The target is a nucleotidyl transferase from Bacillota.

Target sequence: MNEILGFVNEKTKVLVILKENQLQIDGKSICPLNQQEIANLVPCGKLKVNQILKELIDDGYVEMLHTKGRYIVTAKAYEVLKKLSLK

Starting nanobody, numbered sequentially rather than by an antibody scheme: QVQLVETGGGLVQPGGSLRLSCTASGFTSPTDSEHWVRQAPGKGLEWLSGIHVRYGIKFYADSVKGRFTISRDNAKNTLYLQMNSLQPDDTAVYFCAKKVRTGGGEQKEYWGQGTQVTVSS

Predicted starting complex, target first:
């Protein structure tokens, strides 16, 4: 287990989860997991994941491609993860 | 040299079953996640299932939930997809994909060449 994940908040864990599970699909880097699946990995409640994703989207760290579990981690998020050594 | 090889595809009748295998070789870096993705004739890529390797947590697209089961044999470094109740619209090339963390902390994504599954009378 990456020891540093025990010291980061749930928002940072969500970003890492999206990055760890993304794939290049049809020319885009897409995390195919839905909110419940992300919640299981944090772990936390689905409502908390929903709130976190809304905040990440509003702040430009994540893009939602259209409905149900298609998320892109943006360059802005990669820079934050890089600075936190969570690459 | 790293390599992913899918096997187990073939021709099967509707209602039948197949088990696909994806054997990884040459990988020395930790795996973050592994996935199965398919491409039906004339269609884009459809993600089917994945596993978060460290925690062993499995994920499924709604279209295959209940019919397909992802699993991994760590000793053989092999990912499996057990496919049951196959129907003609499951006809596709099936790919495995692997996300690894490199020595520099950067992730790399590797794909196999695919194995054809044809469901037909």
């Amino acid at each position: 287990m990456n020891e540093i994940l025990g010291f980061v908040n749930e928002k940072t864990k969500v970003l890492v989860i999206l990055k760890e599970n993304q794939l290049q699909i049809d020319g885009k880097s897409i995390c195919p997991l839905n909110q419940q699946e992300i919640a299981n990995l944090v772990p936390c409640g689905k409502l908390k994941v929903n709130q976190i994703l809304k905040e990440l989207i509003d702040d430009g760290y994540v893009e939602m491609l259209h409905t149900k579990g298609r998320y892109i981690v943006t360059a802005k998020a990669y820079e934050v993860l890089k600075k936190l050594s969570l690459k | 040299q790293v390599q992913l090889v899918e096997t187990g595809g073939g021709l099967v009748q509707p209602g039948g079953s197949l088990r696909l295998s994806c054997t990884a070789s040459g990988f020395t870096s930790p795996t973050d996640s592994e996935h199965w993705v398919r491409q039906a004739p004339g269609k884009g890529l459809e993600w089917l299932s994945g596993i978060h390797v460290r925690y062993g947590i499995k994920f499924y697209a709604d279209s295959v939930k209940g019919r397909f089961t992802i699993s991994r044999d760590n000793a053989k470094n092999t990912l499996y997809l057990q496919m049951n109740s196959l129907q003609p619209d499951d006809t596709a090339v099936y790919f495995c994909a692997k996300k690894v963390r490199t020595g520099g902390g950067e992730q790399k994504e590797y794909w196999g060449q695919g194995t054809q599954v044809t469901v037909s009378s």

All structures and binding outcomes here are computed predictions, not measurements.

## Candidate 1

With D to Y at position 32, the binder is predicted to bind the target more strongly. In CDR1, binder D32 rests against target E20, bringing two negative charges together. Y32 keeps the contact without the charge, so relief of repulsion is a plausible explanation. Binder R54 and Y55 lose their contacts with target M1. This candidate becomes the template, the best design so far and the base for further mutations.

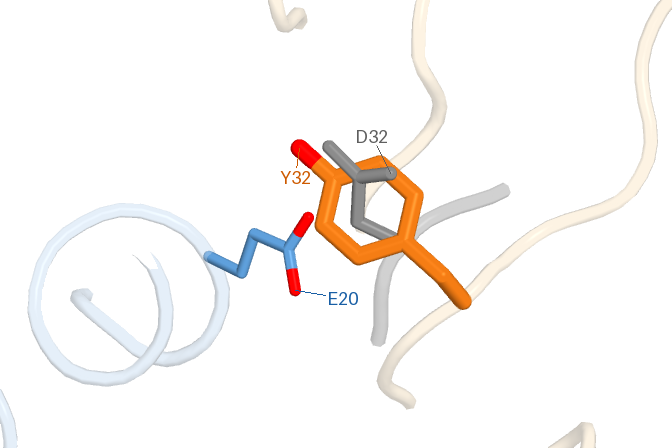
D to Y at position 32 beside target E20, with the old side chain gray, the new one orange and target residues blue. In every panel, a dashed line is a polar contact in that particular model; a bond that most other predictions lack is treated as absent in the text.

## Candidate 2

Predicted binding strength with E to H at position 109 is far lower than for the template. Binder E109, in CDR3, lies against target L23 and Q24 and hydrogen-bonds to the Q24 backbone. The variant cannot be placed reliably on the target, perhaps because the histidine ring cannot reproduce that arrangement.

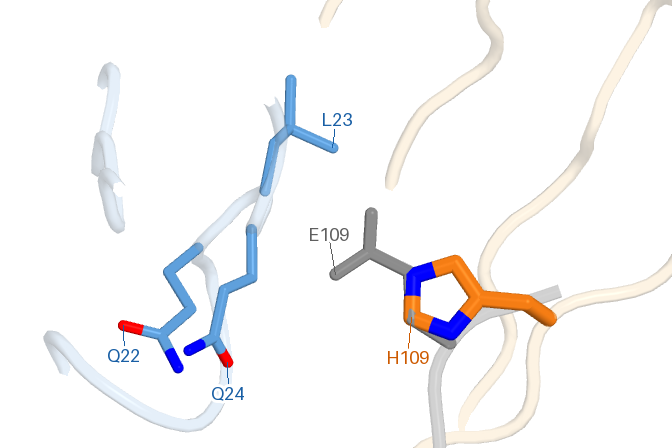
E to H at position 109, with target Q22, L23 and Q24.

## Candidate 3

Together, P to E at position 30 and I to L at position 57 render the modelled binder less sticky toward the target. Position 30, in CDR1, makes no stable contact with either side chain. In CDR2, L57 keeps the isoleucine's contact with target L41 and also reaches target N40. The contacts do not explain the decline, and this pair alone cannot assign it to either mutation.

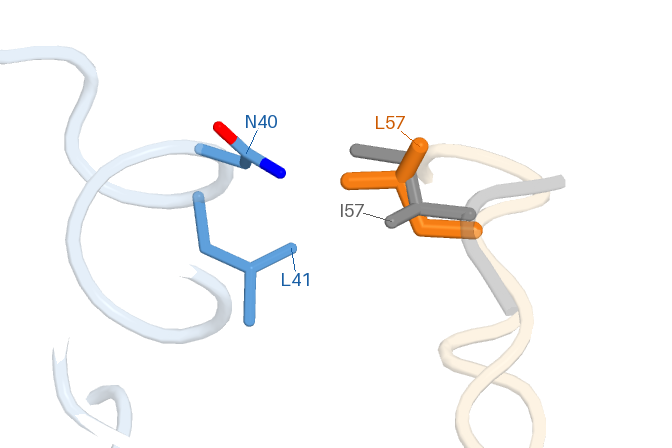
I to L at position 57, with target N40 and L41.

## Candidate 4

Grafting H to Y at position 52, I to L at position 57 and E to G at position 106 onto the template loosens its predicted grip. In the template, CDR2 residue H52 touches only target L41, whereas Y52 also meets target E20 and N21 and hydrogen-bonds to E20. Binder L57 stays on target L41, joined by binder Y55, while position 106 in CDR3 has no lasting contact before or after. Added contacts evidently do not ensure a better design.

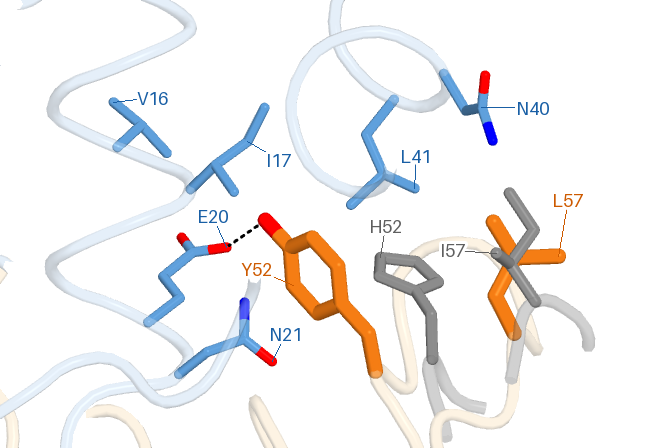
H to Y at position 52 and I to L at position 57, with target residues including E20, N21 and L41.

## Candidate 5

The variant with only E to G at position 106 is expected to bind less avidly than the template. Neither residue engages the target steadily, so the contacts offer no explanation. Glycine may make CDR3 too flexible, or the lost charge may matter at a distance.

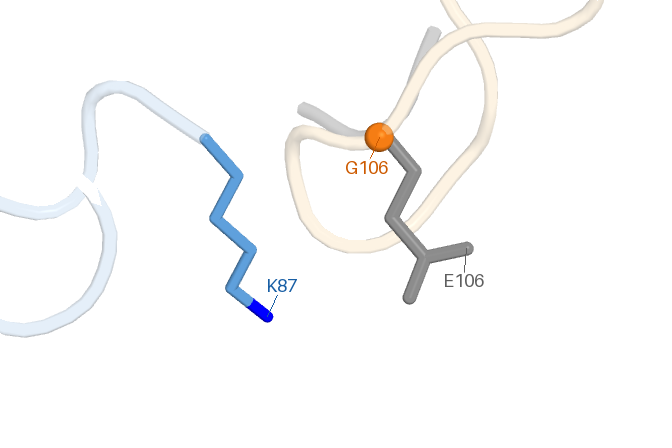
E to G at position 106, with target K87.

## Candidate 6

Computed affinity following I to L at position 57 alone decreases relative to the template. Binder L57 again touches target N40 as well as L41, suggesting that the β-branched shape of isoleucine suits this spot better despite its narrower contact. This mutation may therefore have contributed to the declines in candidates 3 and 4.

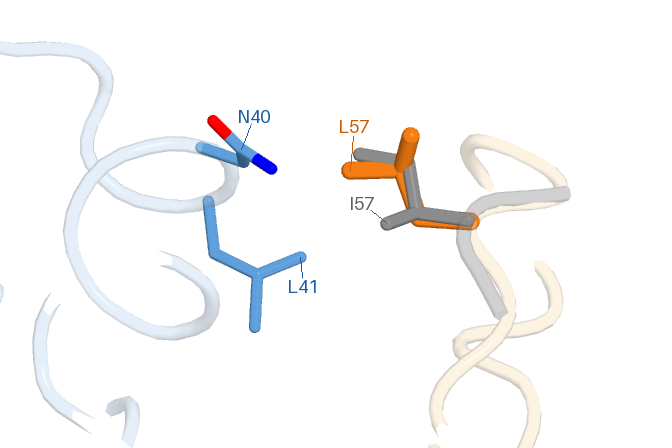
I to L at position 57, beside target N40 and L41.

## Candidate 7

With T to V at position 102, the binder is predicted to bind much less strongly. This CDR3 position has no stable target contact in either form, yet the binder shifts on the target. Valine replaces the threonine hydroxyl with a methyl group, so a lost polar interaction that shapes the loop is one possible cause.

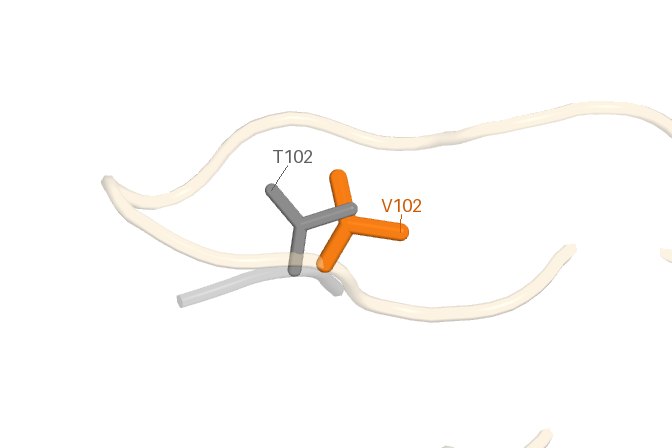
T to V at position 102, with no target residue near enough to be drawn.

## Candidate 8

Predicted binding strength with H to Y at position 52 and R to Y at position 101 is higher than for the template. Binder Y52 retains the contact with target L41 and adds packing and a hydrogen bond to target E20. In CDR3, R101 gives up its salt bridge to target E20, and Y101 finds no steady partner. The longer reach of Y52 may outweigh that loss, although neither mutation is tested alone. Both pass into the new template.

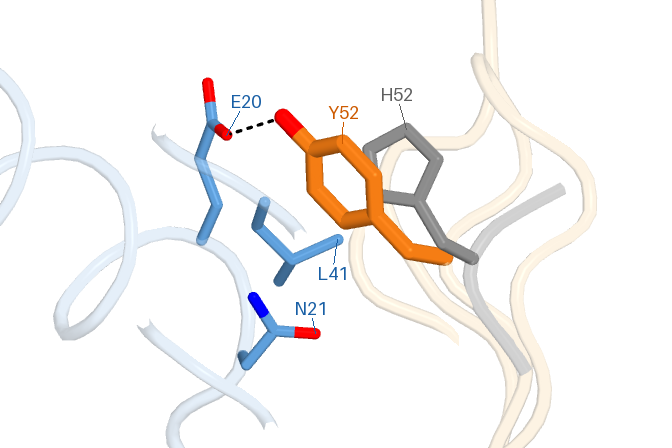
H to Y at position 52, with target E20, N21 and L41.

## Candidate 9

Combining P to E at position 30, Y to R at position 101 and G to S at position 103 renders the modelled binder stickier toward the target. None of these positions holds a stable contact before or after, and the restored R101 does not recover its salt bridge. The contacts leave the gain unexplained, though altered loop conformations are possible. The template takes on all three mutations.

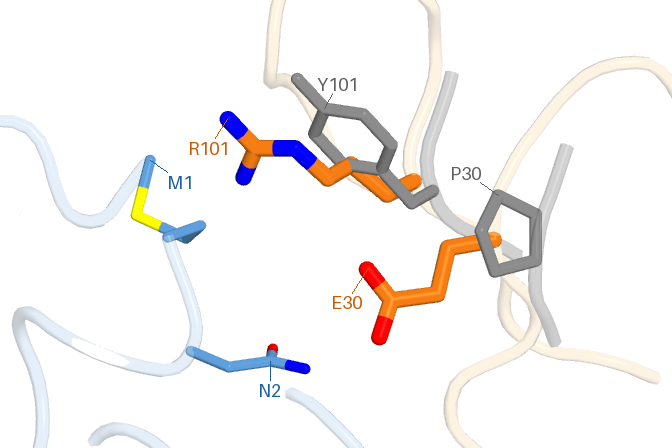
Y to R at position 101 and P to E at position 30, with target M1 and N2.

## Candidate 10

Grafting Y to F at position 55 and K to D at position 99 onto the template greatly loosens its predicted grip. In the template, Y55 of CDR2 leans on target L41, while K99 of CDR3 lies across target E20, Q22 and L23 and hydrogen-bonds to the Q22 backbone. No dependable binding orientation emerges for the variant. Aspartate removes a long hydrogen-bond donor and may repel target E20, but the missing hydroxyl at position 55 could also contribute.

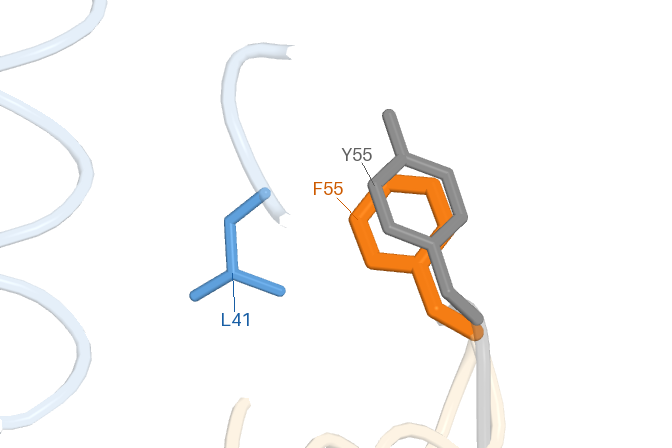
Y to F at position 55 near target L41, with the variant laid onto the template's pose.

## Candidate 11

The variant with H to N at position 35 and K to Y at position 99 is expected to bind far less avidly than the template. Binder H35, in CDR1, and K99 both touch target L23 in the template. The variant's placement is uncertain, so its contacts are unknown. A smaller residue at 35 and a rigid ring at 99 may fit poorly around that leucine.

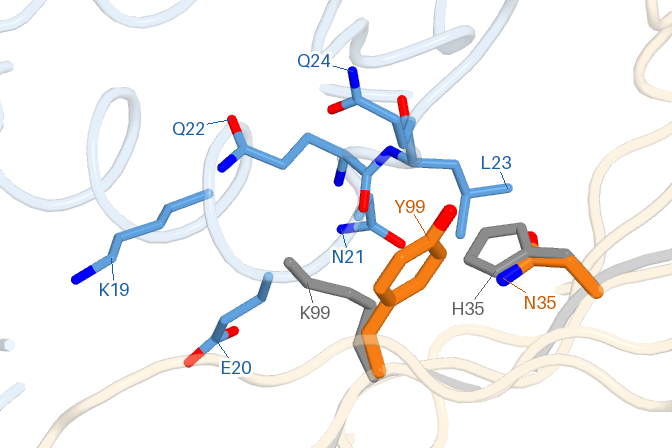
K to Y at position 99 and H to N at position 35, laid onto the template's pose near target K19 through Q24.

## Candidate 12

Computed affinity following S to L at position 33, H to S at position 35 and Q to H at position 107 decreases sharply relative to the template. Binder S33, in CDR1, hydrogen-bonds to the backbone of target E20 and touches target N21. Binder H35 meets target L23, and Q107 in CDR3 meets target K19 and E20. The variant yields no trustworthy complex. Leucine cannot make the serine's side-chain hydrogen bond, but any of the three mutations could be responsible.

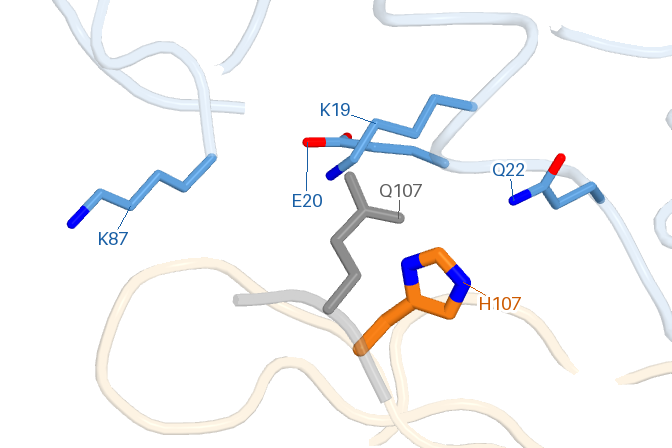
Q to H at position 107, with target K19, E20, Q22 and K87.

## Candidate 13

With E to D at position 106, K to R at position 108 and E to D at position 109, the binder is predicted to bind much less strongly. Binder E106 rests against target K87 in the current template, whereas D106 only grazes it. Binder D109 keeps the hydrogen bond to the target Q24 backbone and the L23 contact, but loses its packing against Q24. Position 108 has no steady contact either way.

Elsewhere, binder K99 leaves target L23, binder Y52 gains target N21, and binder R54 forms a salt bridge with target E20. All three mutations preserve charge, which suggests that side-chain length and shape matter in this part of CDR3.

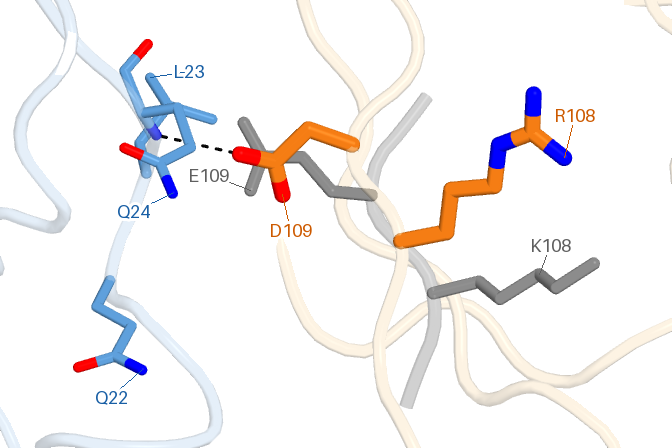
E to D at position 109 and K to R at position 108, with target Q22, L23 and Q24.

## Candidate 14

Predicted binding strength with E to N at position 30, R to L at position 54 and E to L at position 106 is far lower than for the template. Position 30 still lacks a stable contact. In CDR2, R54 only brushes target N2 and L5, while L54 settles against N2, and binder Y52 gains target N21. Binder L106 loses the contact with target K87. Removing an acid beside that lysine may be costly, although its effect is not isolated here.

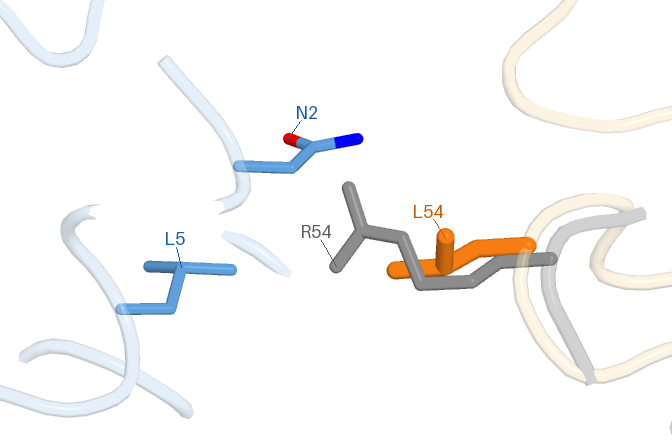
R to L at position 54, with target N2 and L5.

## Candidate 15

Pairing S to M at position 33 with Y to F at position 52 renders the modelled binder much less sticky toward the target. Both original residues hydrogen-bond to target E20, and both replacements lack a hydroxyl. The variant cannot be positioned with confidence, so the loss of these bonds, or crowding by methionine, remains an inference.

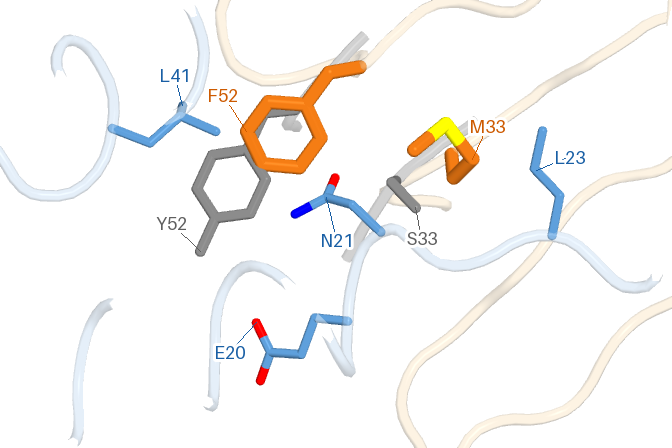
Y to F at position 52 and S to M at position 33, with target E20, N21, L23 and L41.

## Candidate 16

Grafting S to G at position 33, F to M at position 59 and Q to N at position 107 onto the template severely loosens its predicted grip. Binder F59, in CDR2, covers target L33, E37 and L41, while binder S33 and Q107 both contact target E20. The variant has no reliable bound arrangement. It loses a hydroxyl, an aromatic ring and some side-chain reach at once, and their effects cannot be separated.

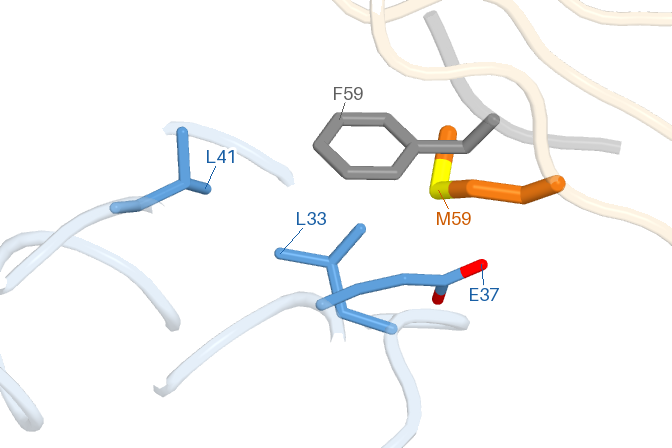
F to M at position 59, with target L33, E37 and L41.

## Resulting design and target preferences

The best design overall is candidate 9: QVQLVETGGGLVQPGGSLRLSCTASGFTSETYSEHWVRQAPGKGLEWLSGIYVRYGIKFYADSVKGRFTISRDNAKNTLYLQMNSLQPDDTAVYFCAKKVRTSGGEQKEYWGQGTQVTVSS

It differs from the start by P to E at position 30, D to Y at position 32, H to Y at position 52 and G to S at position 103. Its predicted binding is far better than that of the starting nanobody, and its interface is modelled with moderate confidence.

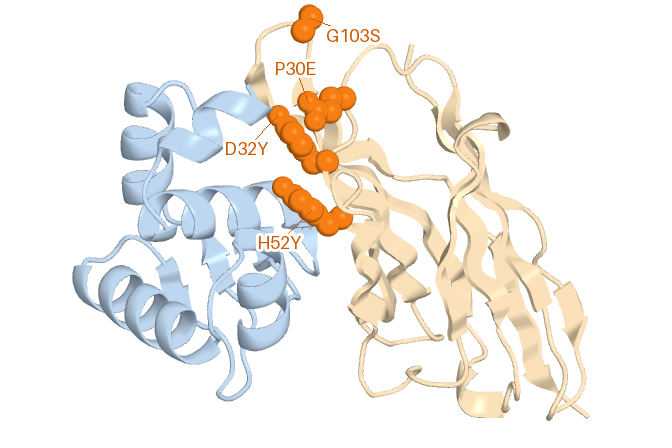
The whole final complex, with the target pale blue, the binder pale orange and the side chains that differ from the start as orange spheres.

The predictions favor a binder that surrounds target E20 with neutral, hydroxyl-bearing side chains: tyrosine for packing at 32, and serine at 33 and tyrosine at 52 for hydrogen bonds. A salt bridge from binder position 101 appears dispensable. Along target Q22 to Q24, they favor keeping binder H35 and the long side chains of K99 and E109, with E106 reaching target K87. Binder Y52, Y55, I57 and F59 supply aromatic and aliphatic packing around target L41. Framework L45 and W47 contact target I25, D26 and P32 and remain untested.

Single mutations argue against aspartate at binder position 32, leucine at 57, glycine at 106 and especially valine at 102 or histidine at 109. Evidence against replacing binder S33, H35, F59, K99 or Q107, or shortening the CDR3 glutamates, comes only from combined mutations and is less specific. The predictions also favor caution with loop residues that make no steady contact, since changing one can move the whole binder.